# Nanobody substitutions against a protein-tyrosine-phosphatase-like N-terminal domain-containing protein

The target is the protein-tyrosine-phosphatase-like N-terminal domain-containing protein from Amycolatopsis, possibly a single domain of it: MSTHPSPRERLEIRSVIQRLTVKFATAHSAGHIQDVVDESYRTFDDARIRDFVPLLTERRARRELAKANS

The starting nanobody, numbered like the target sequentially along the chain shown: QVQLQESGGGLVQPGGSLRLSCAASGSGVSSYDYGWYRQDPGKGRELVALITDYGSFSYAGSVKGRFTISRDNAKNTVYLEMSSLKPEDTAVYYCNAELLPTPTTSIQFWGQGTQVTVSS

Co-folded model of the target and the binder:
Amino acid sequence: MSTHPSPRERLEIRSVIQRLTVKFATAHSAGHIQDVVDESYRTFDDARIRDFVPLLTERRARRELAKANS
Amino acid sequence: QVQLQESGGGLVQPGGSLRLSCAASGSGVSSYDYGWYRQDPGKGRELVALITDYGSFSYAGSVKGRFTISRDNAKNTVYLEMSSLKPEDTAVYYCNAELLPTPTTSIQFWGQGTQVTVSS
């Protein structure tokens, strides 16, 4: 988990996990989805402007979960 | 190649409203994420609003509640509805299209910008 984000930011990240769990349930375990979201979220630990962090976390995690390994 | 054309800027009084449009053309435009950035002279571009290819959106704190981003994939157009405009919203507004083909790379395209001026 990132350092001390606002309560609203934490709620938004929980919503990201919920949405991606529904979206990717047939391809990934819930635990793996949570791990990917958590890792994506950590990439923004140093961001000073945090308004976009939940959306950017979701974008990054969604791309990782959708990655085609051919 | 993606090309972006902004329109809808202009001069408006404080408290007024404007609707910016960003028409996207080119290959794969529906798969891009779109953002509106704004820039004061001599400063960097500030992300104001972002909408993803799957419909999620977010705003800078300074515009939340006053600006709305949306996209119309049938027209390949992204909108920024601006209301309750303040003098500090004065800036050149740029449309940005971004695609992230790998975890470490992105492809971005920018429009030429449209001026928004809020003054008495």

All structures and all changes in binding described here were predicted, not measured.

## 1. Serine 56 to threonine

This candidate carried one substitution in CDR2, serine 56 to threonine. In the presence of threonine 56, predicted binding to the target appeared diminished, by a plain margin. Ser56 had made only slight contact with the target's Leu55 and Glu58. With threonine there, the model did not settle on a reliable placement, so no new contacts could be read. Threonine is slightly bulkier than serine, and the extra bulk may have been unwelcome, though such light contacts do not really explain the result. The starting design remained the working design.

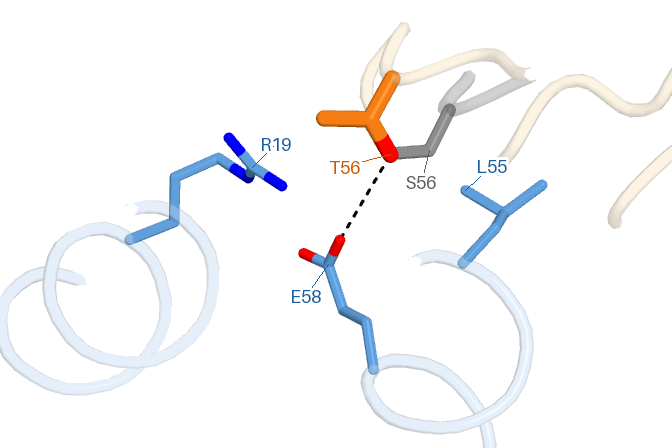
Serine 56 to threonine, with the old side chain in gray, the new one in orange and the target's Arg19, Leu55 and Glu58 in blue. In every panel, a dashed line is a polar contact in that particular model; the text follows the consensus of the predictions, so the two can differ.

## 2. Leucine 50 to valine, with tyrosine 54 to leucine

Two CDR2 substitutions came together: leucine 50 to valine and tyrosine 54 to leucine. Under this pair, predicted binding to the target was far worse. In the working design, Leu50 packed against the target's Phe52 and Leu55. Tyr54 lay against Glu58 and Arg62, and its side chain hydrogen-bonded to the backbone of Arg59. The candidate's interface could not be modelled with confidence. Leucine has neither an aromatic ring nor a polar group to replace what tyrosine offered, which may have contributed, but the pair leaves the share of each substitution open. The working design was unchanged.

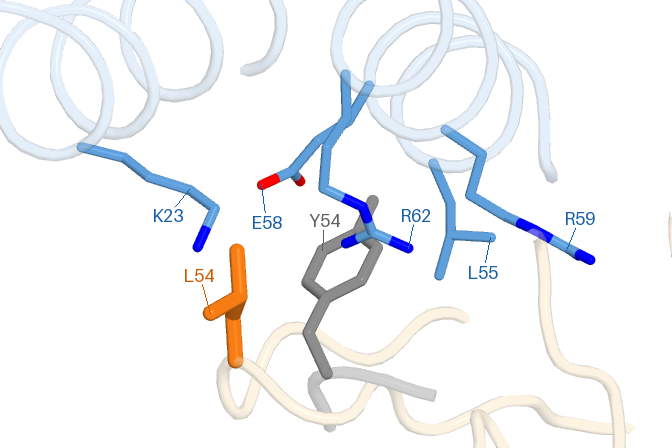
Tyrosine 54 to leucine, shown with the target's Lys23, Leu55, Glu58, Arg59 and Arg62.

## 3. Phenylalanine 57 to methionine

The substitution was phenylalanine 57 to methionine, also in CDR2. Relative to the working design, it seemed to disfavor complex formation with the target strongly, according to the prediction. Phe57 had only grazed the target's Leu55, and the methionine version gave no dependable pose to compare. Methionine is hydrophobic but lacks the aromatic ring. Since the original contact was so slight, Phe57 may have mattered more for supporting the loop than for touching the target; the contacts alone do not account for so large a loss. The working design stayed as it was.

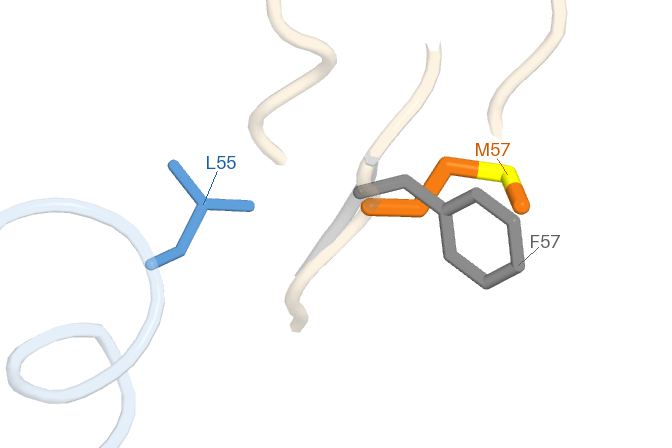
Phenylalanine 57 to methionine, shown with the target's Leu55.

## 4. Tyrosine 54 to threonine

Here tyrosine 54 to threonine was the only substitution. In the presence of threonine 54, predicted binding to the target appeared greatly diminished. Tyr54 had packed against the target's Glu58 and Arg62 and hydrogen-bonded through its side chain to the backbone of Arg59. No trustworthy arrangement emerged for threonine. It keeps a hydroxyl group but is much smaller and has no ring, so the likely cost was the broad aromatic surface. With nothing else altered, this loss can be assigned to position 54. The working design was kept.

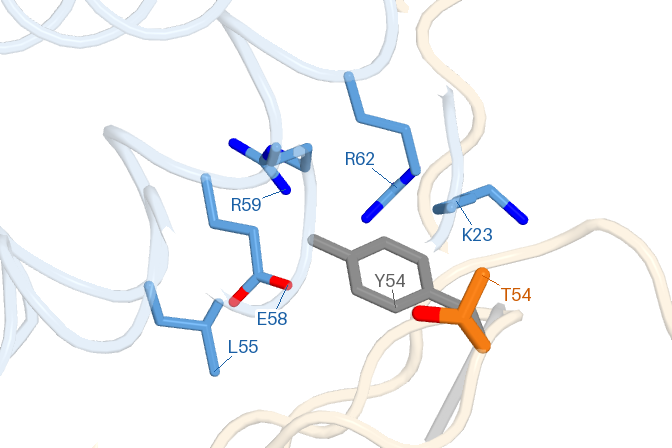
Tyrosine 54 to threonine, shown with the target's Lys23, Leu55, Glu58, Arg59 and Arg62.

## 5. Threonine 102 to glycine

This candidate changed CDR3, with threonine 102 to glycine. Under this substitution, predicted binding to the target was plainly worse. The backbone of Thr102 had hydrogen-bonded to the target's Arg63. Glycine still has a backbone that could in principle do the same, but the predicted placement was too uncertain to show whether it did. Glycine is the most flexible residue, so one plausible reason is a CDR3 loop held less firmly in its binding shape. The starting design was still the working design.

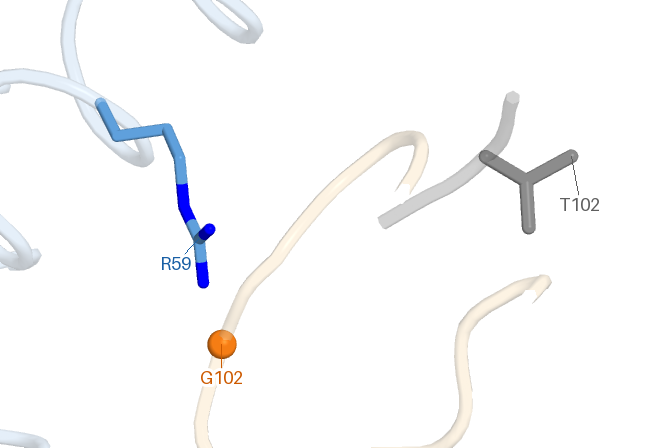
Threonine 102 to glycine, with the variant laid onto the earlier design's pose beside the target's Arg59.

## 6. Aspartate 53 to glutamate, with tyrosine 54 to glutamine

Neighboring CDR2 residues changed together: aspartate 53 to glutamate and tyrosine 54 to glutamine. Relative to the working design, the pair seemed to disfavor complex formation with the target by a large predicted margin. Asp53 had no steady contact with the target, whereas Tyr54 touched Glu58 and Arg62 and hydrogen-bonded to the backbone of Arg59. The new side chains could not be placed reliably. Glutamine is polar but not aromatic, which is consistent with the poor result for threonine 54, although the change at 53 could also have played a part. Neither substitution was carried forward.

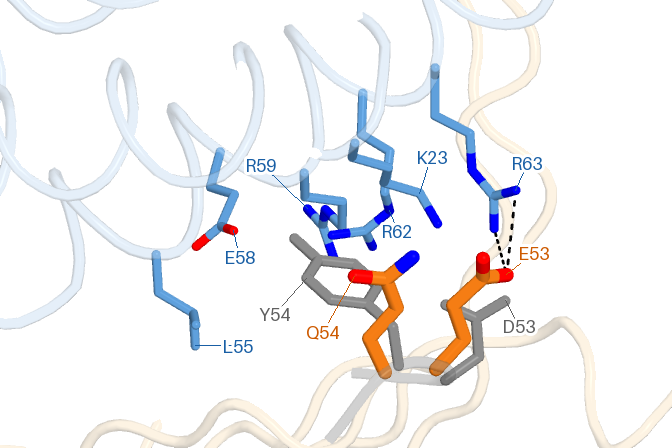
Aspartate 53 to glutamate and tyrosine 54 to glutamine, shown with the target's Lys23, Leu55, Glu58, Arg59, Arg62 and Arg63.

## 7. Serine 56 to proline

Position 56 changed again, this time from serine to proline. In the presence of proline 56, predicted binding to the target appeared diminished, again plainly. The serine's light touches on the target's Leu55 and Glu58 were all there was to lose directly, and the proline version yielded no firm interface. Proline is bulkier than serine, as threonine is, so a poor tolerance for added bulk would fit both results. That remains an inference. Ser56 stayed in the working design.

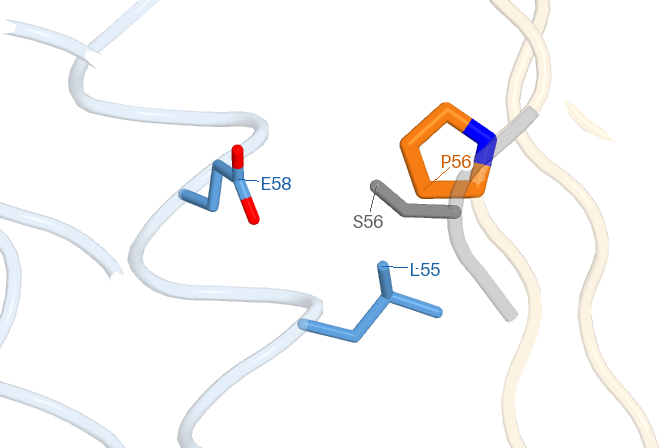
Serine 56 to proline, shown with the target's Leu55 and Glu58.

## 8. Leucine 50 to valine, with tyrosine 54 to glutamate

This candidate combined leucine 50 to valine with tyrosine 54 to glutamate. Under the pair, predicted binding to the target was far worse. The contacts at stake were those of Leu50 with Phe52 and Leu55, and those of Tyr54 with Glu58, Arg62 and the backbone of Arg59. None could be traced with confidence afterwards. Glutamate brings a negative charge near the target's Glu58 and gives up the aromatic ring. Arginines are also nearby, however, so charge alone does not settle the matter, and valine 50 was again present. The working design did not change.

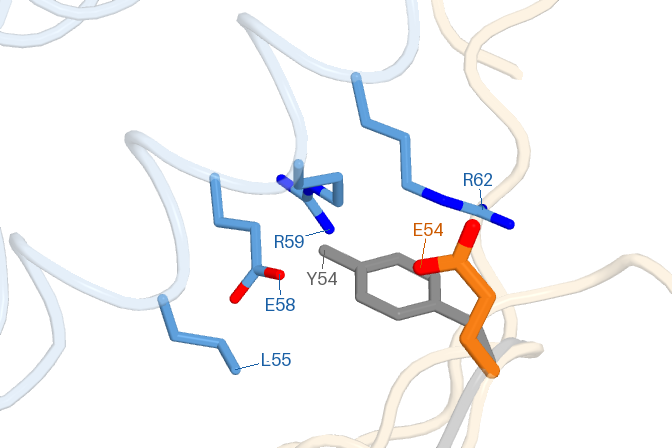
Tyrosine 54 to glutamate, with the variant laid onto the earlier design's pose beside the target's Leu55, Glu58, Arg59 and Arg62.

## 9. Proline 101 to isoleucine

A single CDR3 substitution was made, proline 101 to isoleucine. Relative to the working design, it seemed to favor complex formation with the target, a plain predicted gain. Pro101 had made no steady contact, while the backbone of Ile101 hydrogen-bonded to the target's Arg63. Nearby, the binder's Pro103 now packed against Arg63 and Glu64. The side-chain hydrogen bond from Tyr54 to the backbone of Arg59 was lost. Isoleucine constrains the backbone less than proline, which may have let the loop settle against Arg63. This candidate became the working design.

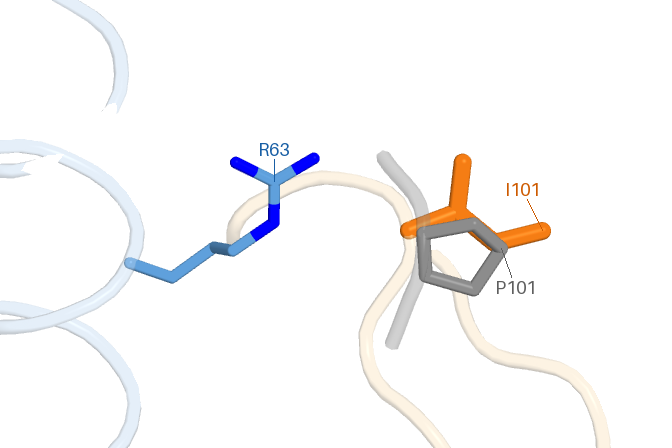
Proline 101 to isoleucine, shown with the target's Arg63.

## 10. Tyrosine 54 to tryptophan

On the design with Ile101, the substitution was tyrosine 54 to tryptophan. In the presence of tryptophan 54, predicted binding to the target appeared greatly enhanced. Tyr54 had packed against Glu58 and Arg62; Trp54 covered both and reached Arg59 as well. Tryptophan is a larger aromatic residue, and its flat surface can sit favorably against arginine side chains, a likely reason for the gain. Leucine, threonine, glutamine and glutamate, all without a ring, had each appeared in a losing candidate. Trp54 was carried forward in the new working design.

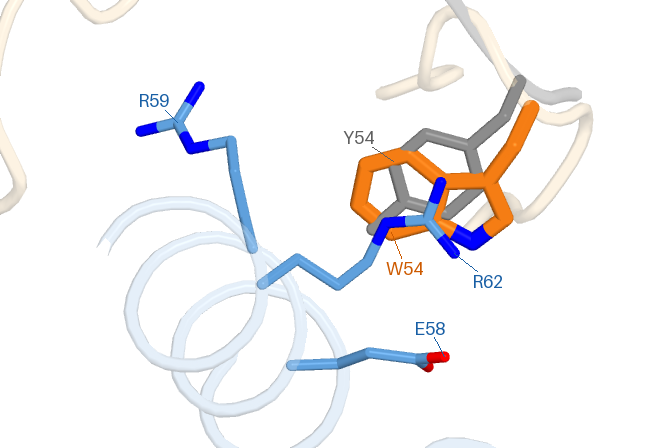
Tyrosine 54 to tryptophan, shown with the target's Glu58, Arg59 and Arg62.

## 11. Glutamate 98 to leucine

This candidate replaced a charged CDR3 residue, glutamate 98 to leucine. Under this substitution, predicted binding to the target was far worse. Glu98 had formed a salt bridge with the target's Arg59. Leucine carries no charge and cannot form one, and the resulting complex was not modelled reliably. Losing the negative partner for Arg59 is the simplest explanation. Glu98 remained, and the working design was still the one with Trp54 and Ile101.

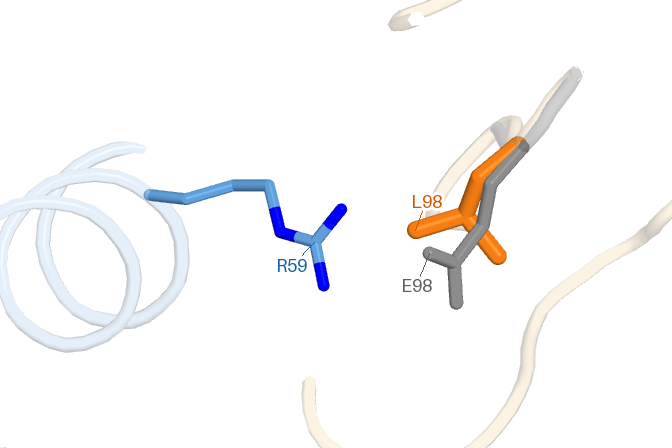
Glutamate 98 to leucine, with the variant laid onto the earlier design's pose beside the target's Arg59.

## 12. Tyrosine 59 to leucine, with leucine 100 to tryptophan

The paired substitutions were tyrosine 59 to leucine in CDR2 and leucine 100 to tryptophan in CDR3. Relative to the working design, they seemed to disfavor complex formation with the target, with a large predicted loss. Tyr59 had made faint contact with Asp51 and Phe52, and Leu100 had packed against Arg59 and Arg63. No clear binding arrangement replaced these. Tryptophan is much larger than leucine and may have crowded its site, but the result cannot be assigned to either residue. Both substitutions were dropped.

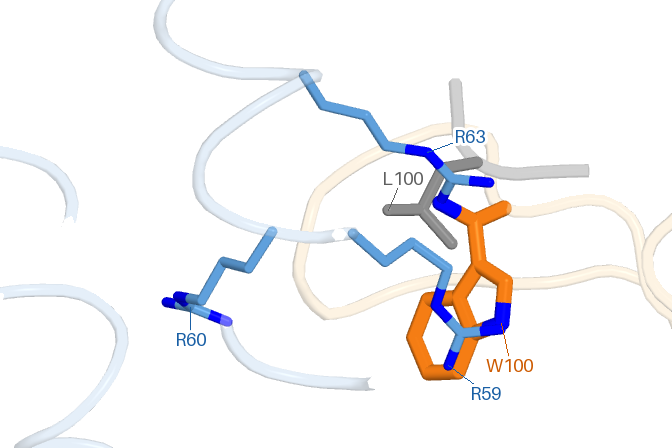
Leucine 100 to tryptophan, shown with the target's Arg59, Arg60 and Arg63.

## 13. Tyrosine 59 to asparagine, with isoleucine 101 to tryptophan

Two substitutions were combined, tyrosine 59 to asparagine and isoleucine 101 to tryptophan. In the presence of both, predicted binding to the target appeared greatly diminished. Asn59 kept the faint contacts with Asp51 and Phe52. Trp101, however, lacked the steady backbone hydrogen bond that Ile101 had made to Arg63. The binder's Leu100 also lost Arg59, and its Pro103 lost Arg63. Asp33 gained a salt bridge with Arg63, evidently without making up the difference. The bulk of tryptophan may have disturbed CDR3, though asparagine 59 was not tested apart from it. The working design kept Tyr59 and Ile101.

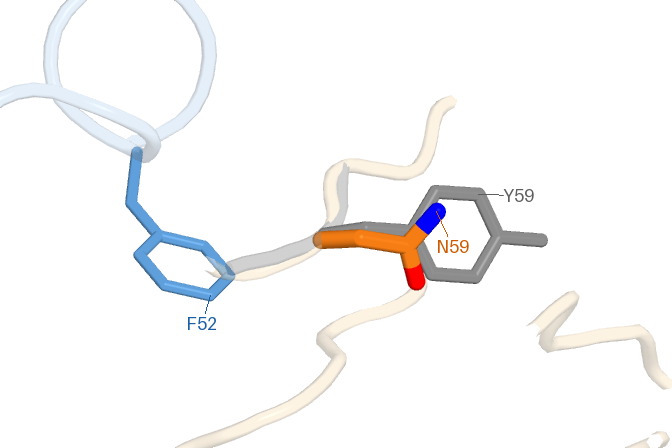
Tyrosine 59 to asparagine, shown with the target's Phe52.

## 14. Aspartate 33 to glutamate, with phenylalanine 57 to methionine

This candidate joined aspartate 33 to glutamate in CDR1 with phenylalanine 57 to methionine in CDR2. Under the pair, predicted binding to the target was far worse. Asp33 had formed a salt bridge with Arg59, and Phe57 had brushed Leu55. The pose was too uncertain to show whether Glu33 kept the bridge. Glutamate has the same charge but is longer. Methionine 57 had already cost a great deal alone in the starting design, so it could account for much of this loss, leaving the effect of glutamate 33 unresolved. The working design stood.

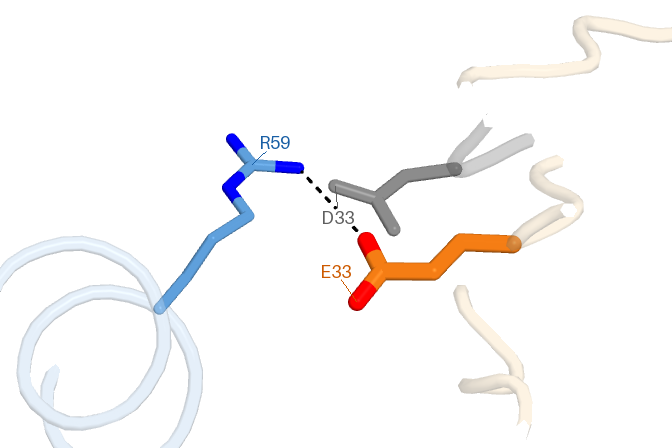
Aspartate 33 to glutamate, shown with the target's Arg59.

## 15. Leucine 100 to phenylalanine, with threonine 104 to histidine

Two CDR3 substitutions were made: leucine 100 to phenylalanine and threonine 104 to histidine. Relative to the working design, the pair seemed to disfavor complex formation with the target, a plain predicted loss. Phe100 still packed against Arg59 and Arg63, as Leu100 had. His104 improved on the slight touch of Thr104 by packing against Arg60 and hydrogen-bonding to Glu64. Against that, the backbone hydrogen bond from Ile101 to Arg63 disappeared. That loss may have mattered, but the contacts do not clearly explain the balance. Leu100 and Thr104 were retained.

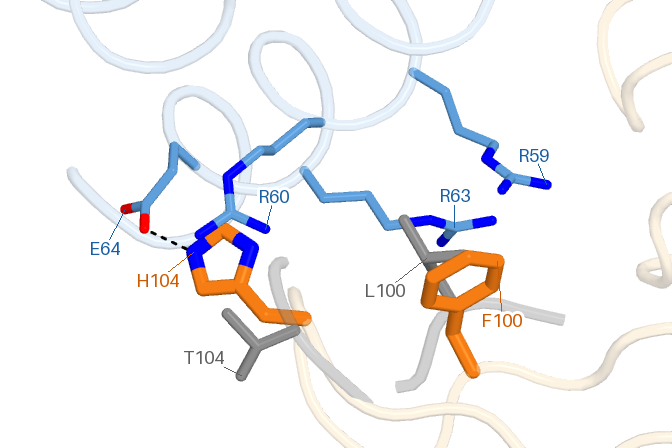
Leucine 100 to phenylalanine and threonine 104 to histidine, shown with the target's Arg59, Arg60, Arg63 and Glu64.

## 16. Leucine 50 to isoleucine, with threonine 104 to aspartate

The substitutions were leucine 50 to isoleucine in CDR2 and threonine 104 to aspartate in CDR3. In the presence of both, predicted binding to the target appeared enhanced, by a plain margin. Ile50 packed against Phe52 and Leu55 just as Leu50 had. Asp104 turned a slight touch on Arg60 into a salt bridge, and the binder's Pro103 also came to pack against Arg60. The opposite charges of aspartate and arginine offer a likely reason, but the share of isoleucine 50 was not isolated. Both substitutions entered the working design.

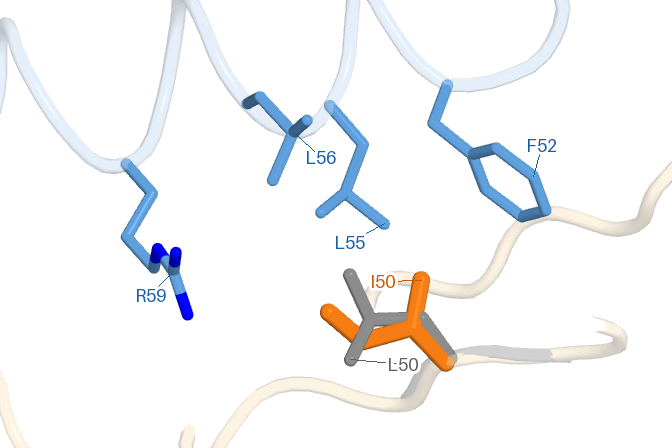
Leucine 50 to isoleucine, shown with the target's Phe52, Leu55, Leu56 and Arg59.

## Final design

The last working design was the overall best, with predicted binding far better than at the start. It carried isoleucine 50, tryptophan 54, isoleucine 101 and aspartate 104, and its interface was modelled with confidence: QVQLQESGGGLVQPGGSLRLSCAASGSGVSSYDYGWYRQDPGKGRELVAIITDWGSFSYAGSVKGRFTISRDNAKNTVYLEMSSLKPEDTAVYYCNAELLITPDTSIQFWGQGTQVTVSS

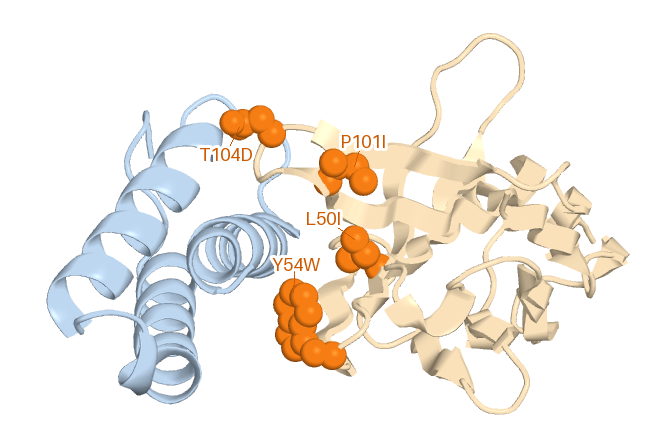
The whole final complex, with the target in pale blue, the binder in pale orange and the side chains that differ from the start as orange spheres.

## What this target wants from a binder

The predictions favored a binder that pairs a hydrophobic patch with well-placed negative charge. On the target, Phe52 and Leu55 formed the greasy part of the site, with arginines 59, 60, 62 and 63 beside it.

Position 54 gave the clearest lesson. A large aromatic side chain was favored there, tryptophan above tyrosine, to cover Glu58, Arg59 and Arg62. Threonine failed alone; leucine, glutamine and glutamate failed only in pairs.

Acidic residues suited the arginines. Glu98 faced Arg59, and its replacement by leucine was costly. Asp33 also met Arg59, but glutamate there was never judged alone. Aspartate at 104 is a promising partner for Arg60, although it arrived with isoleucine 50.

Against Phe52 and Leu55, compact hydrophobic residues fit at position 50: leucine and isoleucine made the same contacts, and valine remains unresolved. Leu47 and Ala60 also packed on Phe52 but were never varied. Leucine at 100 is the safe choice, since phenylalanine and tryptophan appeared only in losing pairs.

In CDR3, isoleucine at 101 was favored over proline, its backbone bonding to Arg63. Tryptophan there lost that bond in a paired candidate. Glycine at 102 is best avoided.

Residues with little direct contact still deserved care. The predictions favored keeping Ser56 and Phe57, and keeping Tyr59 is prudent, though its replacements were never tested alone.